User: A tryptophan sits among isoleucines and alanines on the strands of my target, an invasion associated locus B family protein from Pelagibacterium. What does a nanobody need to bind there?

The target is: MVVAATAVFASSPAAFAATNLGTFDFWTAWTDTDNSGKICYVSSTPQTSEPGNVNRGDIHFIVTRRPTNPNEVATIVGYPIHETQANASASVDGRSYPMVTQGEAGWLASIEDESGFVGAMRAGATMVVRATSQRGTNTVDTYSLRGVTAALNKIAQECS

The starting nanobody is: QVQLQESGGGLVQAGGSLRLSCTTSGFRILFSTVSWFRQAPGEEREFVGAIRGIDGKTDYADSVKGRFTISRDNAKNTFYLQMNSLKTEDTAVYYCAKGLPKLGARDPEDYDYWGQGTQVTVSS

Predicted complex (target, then binder):
Amino acid sequence: MVVAATAVFASSPAAFAATNLGTFDFWTAWTDTDNSGKICYVSSTPQTSEPGNVNRGDIHFIVTRRPTNPNEVATIVGYPIHETQANASASVDGRSYPMVTQGEAGWLASIEDESGFVGAMRAGATMVVRATSQRGTNTVDTYSLRGVTAALNKIAQECS
Amino acid sequence: QVQLQESGGGLVQAGGSLRLSCTTSGFRILFSTVSWFRQAPGEEREFVGAIRGIDGKTDYADSVKGRFTISRDNAKNTFYLQMNSLKTEDTAVYYCAKGLPKLGARDPEDYDYWGQGTQVTVSS
């Protein structure tokens, strides 16, 4: 009697959610694959969001490690961002970095700032994202940076 | 720019299975939720299910939960709807749509971009 333990591959490799690599206080590390290849990213949600009495989509801050860019900084604010008000920003411990936006997402305005911004995240305690909705509502989303260094170290090891 | 294209529809007998595909371009998957809706003749579009880009978490309408599964292949920019244990009431045009990265958004108005649809017909 032969017991064949066949690992039956799923008929669709895309049936899997992103793989959780661990939660480090307020930051969760993930790995996935996209058309640039294997990627890893860390994500968090705000501890507070103002104004609080509004209907928004989910709010995230994300740092993605890609083969061509180890520090892609992005945020998702959960609403259509104002197309003509260029006032979106991310700040760490009071130092502010302007962002460019498209749809519901924002990135640092200067790609040259990404490495320094991530360094500030590792050293800092609090990060604040500000943006304005298409209707003109100004939002302030406050994140804890506790755990971000551990999460970033995890993705650097996984996506080396 | 943003494009969604459904495929894989057809005729299937009740109790059977079918897999639909939604090929996408022009947007970043991490920053989006992709949903499946369906519309039977004379009816409004009905939420079927969604997958959130940031973590791959899914949401399903009660009428399909346990029978339908949404998945993705990010390398191919493609989303799938696996439909099992099909019933005649599943007969509809199925649409994929892209919206904000929000799970729990079940209203067609939450979605900005739509595919052209693919017909699924379940015969008894």

Reply: The structures and binding effects here all come from a model's predictions, with no assay behind them. Numbering runs sequentially along each chain and follows no antibody scheme.

The binder's Phe31, in CDR1, rests against that tryptophan, Trp107, and the target's Ile62, Ala74, Ile76 and Ala105. Around it, binder Arg28, Arg52, Arg72 and Lys98 form salt bridges with target Glu72, Asp58, Asp32 and Glu104, respectively. Each mutant is compared with the parent, meaning the best design so far.

User: Is Pro101→Asp harmful or helpful?

Reply: Helpful, the prediction suggests. In CDR3, the proline lies against target Ile76 and Glu104. Aspartate instead makes a backbone-to-backbone hydrogen bond with target Asp58, though its charge sits near that of Glu104. Removing the proline ring frees the backbone, which may outweigh the repulsion. This mutant becomes the parent.

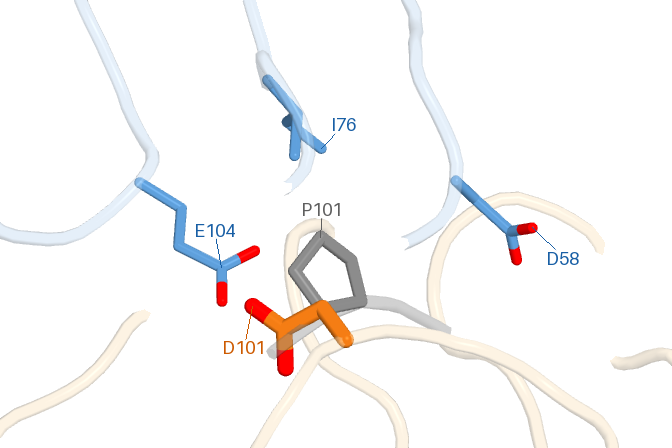
Pro101→Asp beside target Asp58, Ile76 and Glu104, with the old side chain gray, the new one orange and target residues blue. These views use one predicted model apiece and draw its polar contacts as dashes; the discussion ignores those that don't recur across predictions.

User: Could Asp101→Lys give the binder a tighter hold on the target?

Reply: No, a far looser hold is predicted. A positive charge might seem to suit target Glu104, but the mutant has no reliable bound arrangement. Perhaps the long side chain does not fit where the loop meets target Asp58. The parent keeps Asp101.

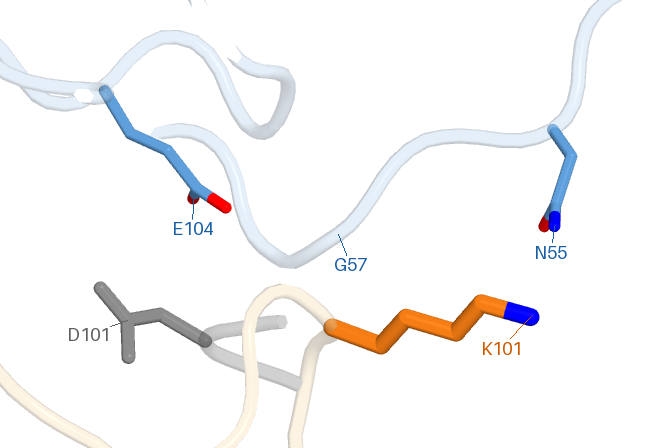
Asp101→Lys laid onto the parent's pose, near target Asn55, Gly57 and Glu104.

User: Does Asp55→Ala make this a weaker binder?

Reply: Yes, much weaker in the model. This CDR2 aspartate lies against target Trp30, and with alanine the binder cannot be placed with confidence. The position may need more reach or polarity than a methyl group offers, so Asp55 stays.

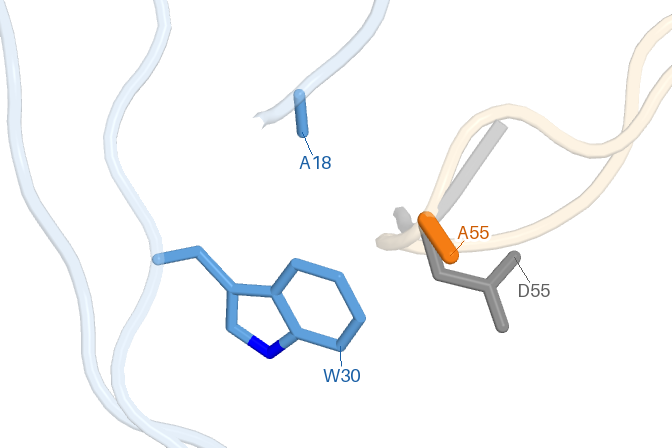
Asp55→Ala with target Ala18 and Trp30.

User: I'm deciding whether to order Leu30→Val. Does it bind better or worse than the parent?

Reply: Worse; predicted binding drops sharply. Leu30 in CDR1 touches the ring of target Tyr41, whereas the mutant yields no convincing complex. Valine is also hydrophobic, but it is shorter and branches nearer the backbone, so it may not reach the ring. Leucine stays.

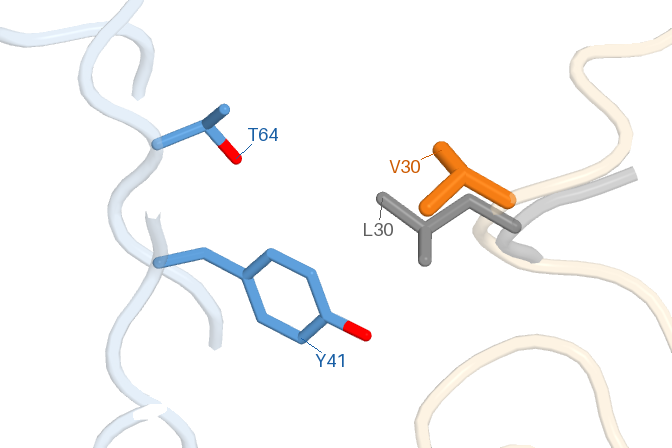
Leu30→Val with target Tyr41 and Thr64.

User: Tell me whether Ile54→Leu/Asp55→Tyr affects binding.

Reply: It seems to: computed binding weakens. In the parent's CDR2, Ile54 fits against target His60 and Ile62 and hydrogen-bonds through its backbone to Tyr41, while binder Asp55 meets target Trp30. The mutant's placement is uncertain. Altered branching, the bulky new ring or both could be responsible, and neither mutation is kept.

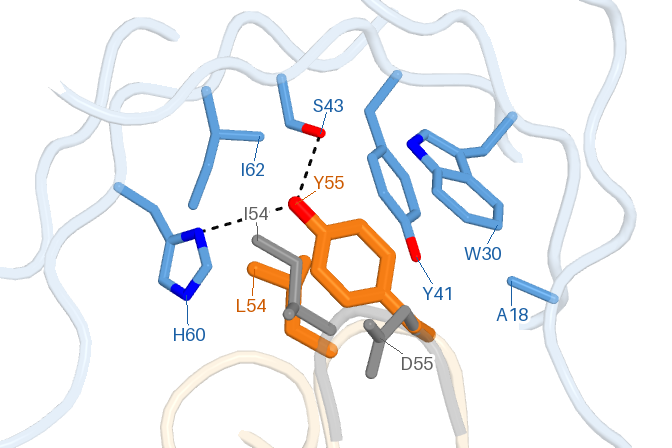
Ile54→Leu/Asp55→Tyr among target Trp30, Tyr41, His60 and Ile62.

User: How does Ile29→Val/Phe31→Tyr stack up against the parent?

Reply: Ahead of it on predicted binding. Tyr31 retains the ring's contacts with target Ile62, Ile76 and Trp107, loses Ala74 and adds a hydrogen bond to Glu72. Position 29, also in CDR1, has no lasting target contact before or after. Elsewhere, binder Arg52 settles against target Asp58, while binder Arg72 loses a backbone hydrogen bond with target Phe16. The new hydroxyl is a plausible contributor, but the two mutations cannot be separated. Both carry forward.

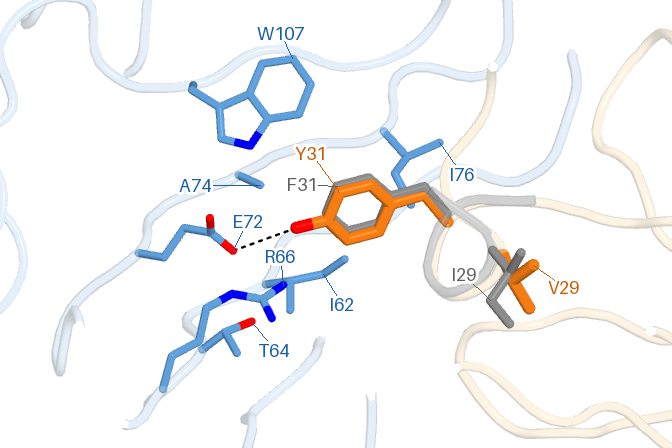
Ile29→Val/Phe31→Tyr with target Ile62, Glu72, Ala74, Ile76 and Trp107.

User: Is Tyr31→Arg harmful or helpful?

Reply: Very harmful, by prediction, with no dependable complex. Tyrosine lays a flat ring on target Ile62, Ile76 and Trp107. A flexible, charged side chain probably suits that greasy surface poorly, even with target Glu72 nearby. Tyr31 stays.

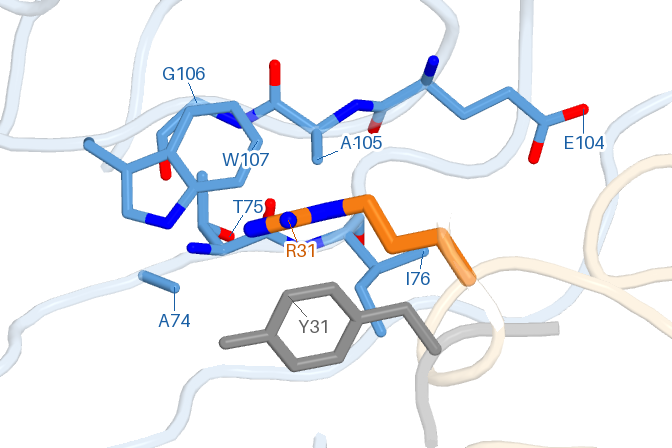
Tyr31→Arg laid onto the parent's pose, near target Ala74, Ile76, Glu104 and Trp107.

User: Could Tyr31→Phe/Arg52→His tighten the hold?

Reply: No, the modelled hold is far looser, and no clear binding mode emerges. Phenylalanine lacks the hydroxyl that bonds to target Glu72. In CDR2, a short, mostly neutral histidine replaces the arginine that touches target His60 and forms a salt bridge with Asp58. Earlier parents accommodate Phe31, which casts suspicion on His52, though this pair cannot prove it. The parent stands.

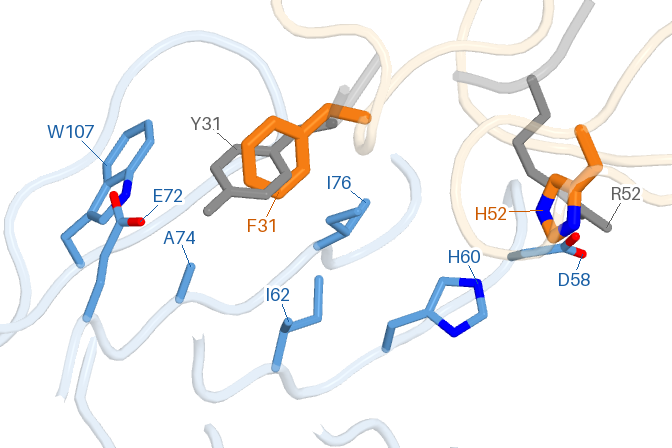
Tyr31→Phe/Arg52→His with target Asp58, His60, Glu72 and Trp107.

User: Does Tyr31→Trp make the binder weaker?

Reply: Yes, it is expected to be weaker. Tryptophan still touches target Ile62 and Ile76 and picks up Ala74, but loses Trp107 and the hydrogen bond to Glu72. The larger ring system seems to fit this patch less well, so tyrosine remains.

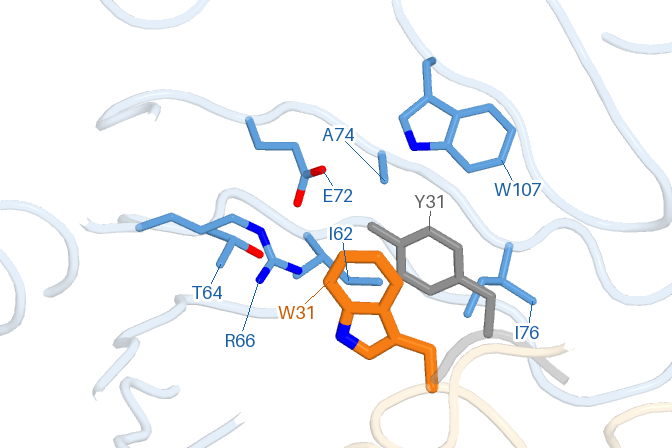
Tyr31→Trp with target Ile62, Glu72, Ala74, Ile76 and Trp107.

User: I'm considering ordering Asp101→Asn. Is it better or worse than the parent?

Reply: Better; predicted binding improves. Asparagine keeps the backbone hydrogen bond with target Asp58, and a backbone hydrogen bond to target Glu104 replaces the close approach of like charges. Removing the charge at similar size probably relieves repulsion. Binder Tyr31 regains target Ala74 but loses its bond to Glu72, suggesting that bond is dispensable. Binder Leu100 trades target Gly57 for Tyr79, and binder Ala75 leaves target Asp34. This is the new parent.

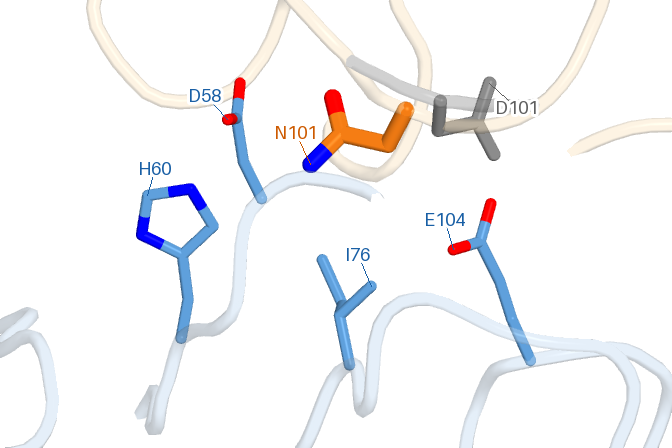
Asp101→Asn with target Asp58, His60, Ile76 and Glu104.

User: Tell me whether Asp55→Ser/Leu100→Trp affects binding.

Reply: It seems to: binding weakens greatly in the model. Ser55 still touches target Trp30 and adds backbone hydrogen bonds to Ala18 and Tyr41. In CDR3, Trp100 lies along target Gln102 to Ala105, whereas leucine rests on Tyr79 and Pro80. Binder Leu30 gains target Thr64, and binder Tyr31 regains target Glu72.

However, backbone hydrogen bonds vanish between binder Ile54 and target Tyr41, and between binder Asn101 and target Asp58 and Glu104. Those losses may outweigh the gains, though neither mutation can be blamed alone. Both are dropped.

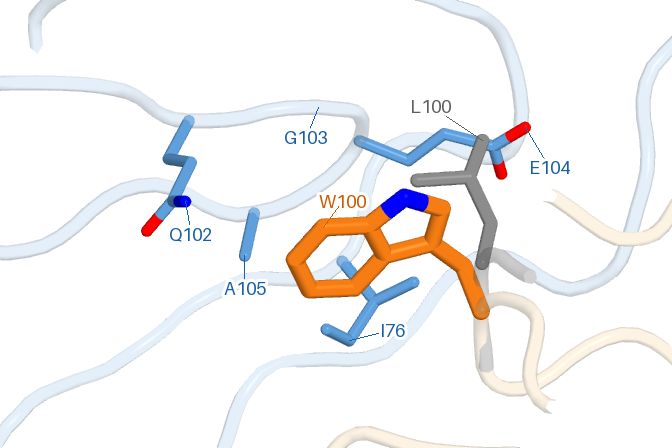
Leu100→Trp with the parent laid onto the mutant's pose, beside target Ile76 and Gln102 to Ala105.

User: How does Arg28→Ile stack up against the parent?

Reply: Ahead of it, as computed. This CDR1 arginine forms a salt bridge with target Glu72 but also sits near the target's positive Arg66. Isoleucine gives up both and leans on target Trp107, while binder Ala75 returns to target Asp34. Hydrophobic contact may be worth more here than a salt bridge offset by repulsion. Ile28 joins the parent.

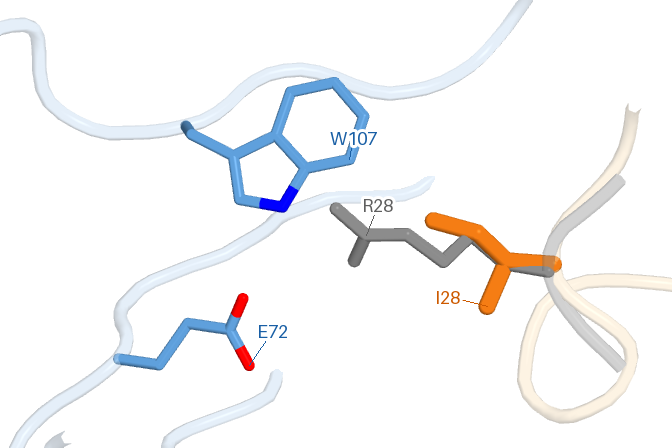
Arg28→Ile with target Glu72 and Trp107.

User: Is Arg52→Lys harmful or helpful?

Reply: Harmful, according to the prediction. Lysine preserves the salt bridge with target Asp58 and rests against it, so the local contacts do not explain the drop. Farther away, binder Ile54 loses its packing with target Tyr41, and binder Leu100 leaves target Tyr79 and Pro80. Arginine's broad tip may help position the loops, and it stays.

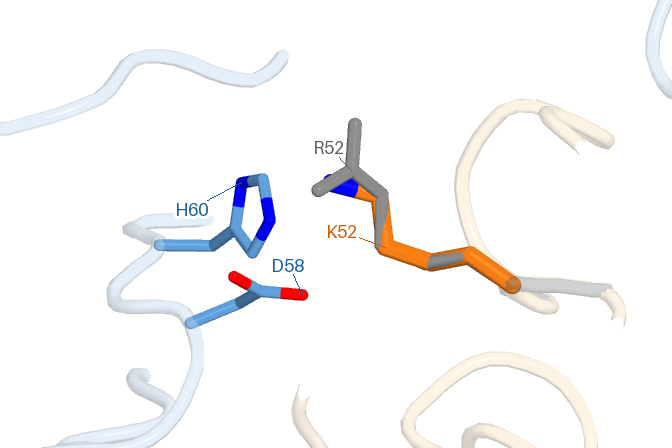
Arg52→Lys with target Asp58 and His60.

User: Could Leu30→His/Lys102→Arg give a tighter hold?

Reply: No, the expected hold is much looser, with no trustworthy placement. The parent's Leu30 touches target Tyr41, and its Lys102, in CDR3, hydrogen-bonds to target Asn55 and lies against Gly57. Histidine's polarity or arginine's bulkier tip could disturb those fits, but their shares are unknown. Neither is kept.

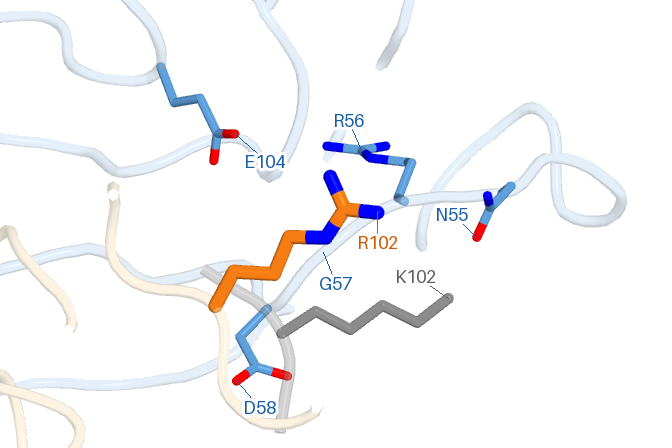
Lys102→Arg with target Asn55, Arg56, Gly57, Asp58 and Glu104.

User: Does Tyr31→Pro/Ile54→Leu make the binder weaker?

Reply: Yes, far weaker by prediction, and the complex is poorly defined. Proline removes the aromatic ring covering target Ile62, Ala74, Ile76 and Trp107, and may distort CDR1. Leucine reshapes the side chain that meets target Tyr41, His60 and Ile62. Since Ile54→Leu appears only in pairs, its own effect is unresolved. The parent is unchanged.

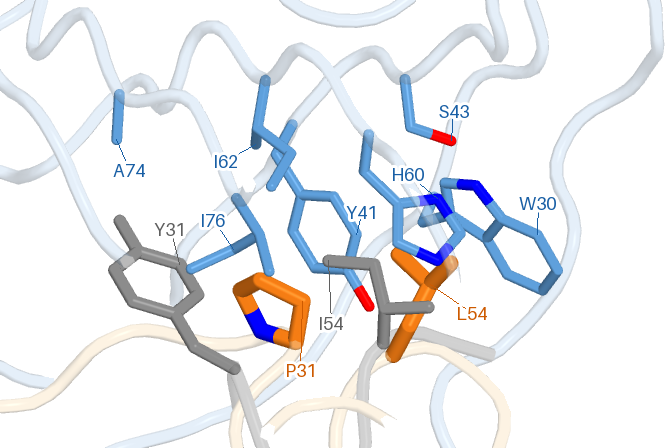
Tyr31→Pro/Ile54→Leu with target Tyr41, His60, Ile62, Ala74 and Ile76.

User: Which design comes out best overall?

Reply: The one carrying Arg28→Ile/Ile29→Val/Phe31→Tyr/Pro101→Asn. It is predicted to bind far better than the starting nanobody, with a confidently modelled interface.

Its sequence is: QVQLQESGGGLVQAGGSLRLSCTTSGFIVLYSTVSWFRQAPGEEREFVGAIRGIDGKTDYADSVKGRFTISRDNAKNTFYLQMNSLKTEDTAVYYCAKGLNKLGARDPEDYDYWGQGTQVTVSS

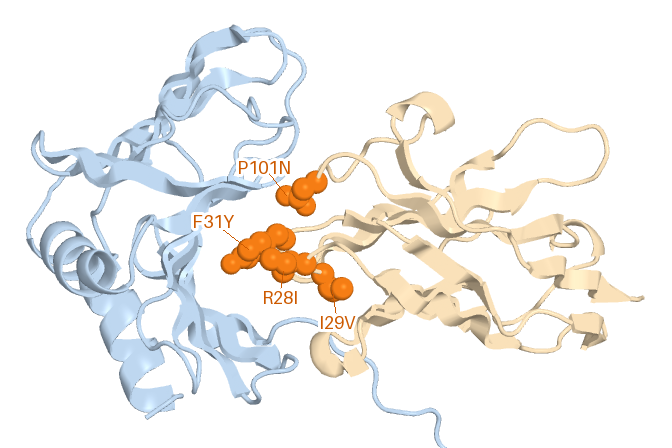
The whole final complex, with the target pale blue, the binder pale orange and side chains that differ from the start as orange spheres.

User: So what does this target want from a binder?

Reply: The predictions favor hydrophobic cover over the target's strands. In CDR1, that means Tyr31 on the patch around target Ile62 and Trp107, Ile28 against that same tryptophan, and Leu30 reaching target Tyr41. In CDR2, they favor keeping Arg52 paired with target Asp58, Ile54 against target Tyr41, His60 and Ile62, and Asp55 beside target Trp30.

Against the target's loops, they favor a small, neutral, polar Asn101, with backbone hydrogen bonds to target Asp58 and Glu104. It is flanked by Leu100 on target Tyr79 and Pro80, and Lys102 bonded to target Asn55. Framework Arg72 and Asn74 also engage target Asp32, though no mutant tests them.

The predictions argue against arginine or tryptophan at binder position 31, alanine at 55 and a charge at 101, especially lysine. Even the conservative Leu30→Val and Arg52→Lys lower predicted binding, so side-chain length and shape appear to matter here as well as chemical class.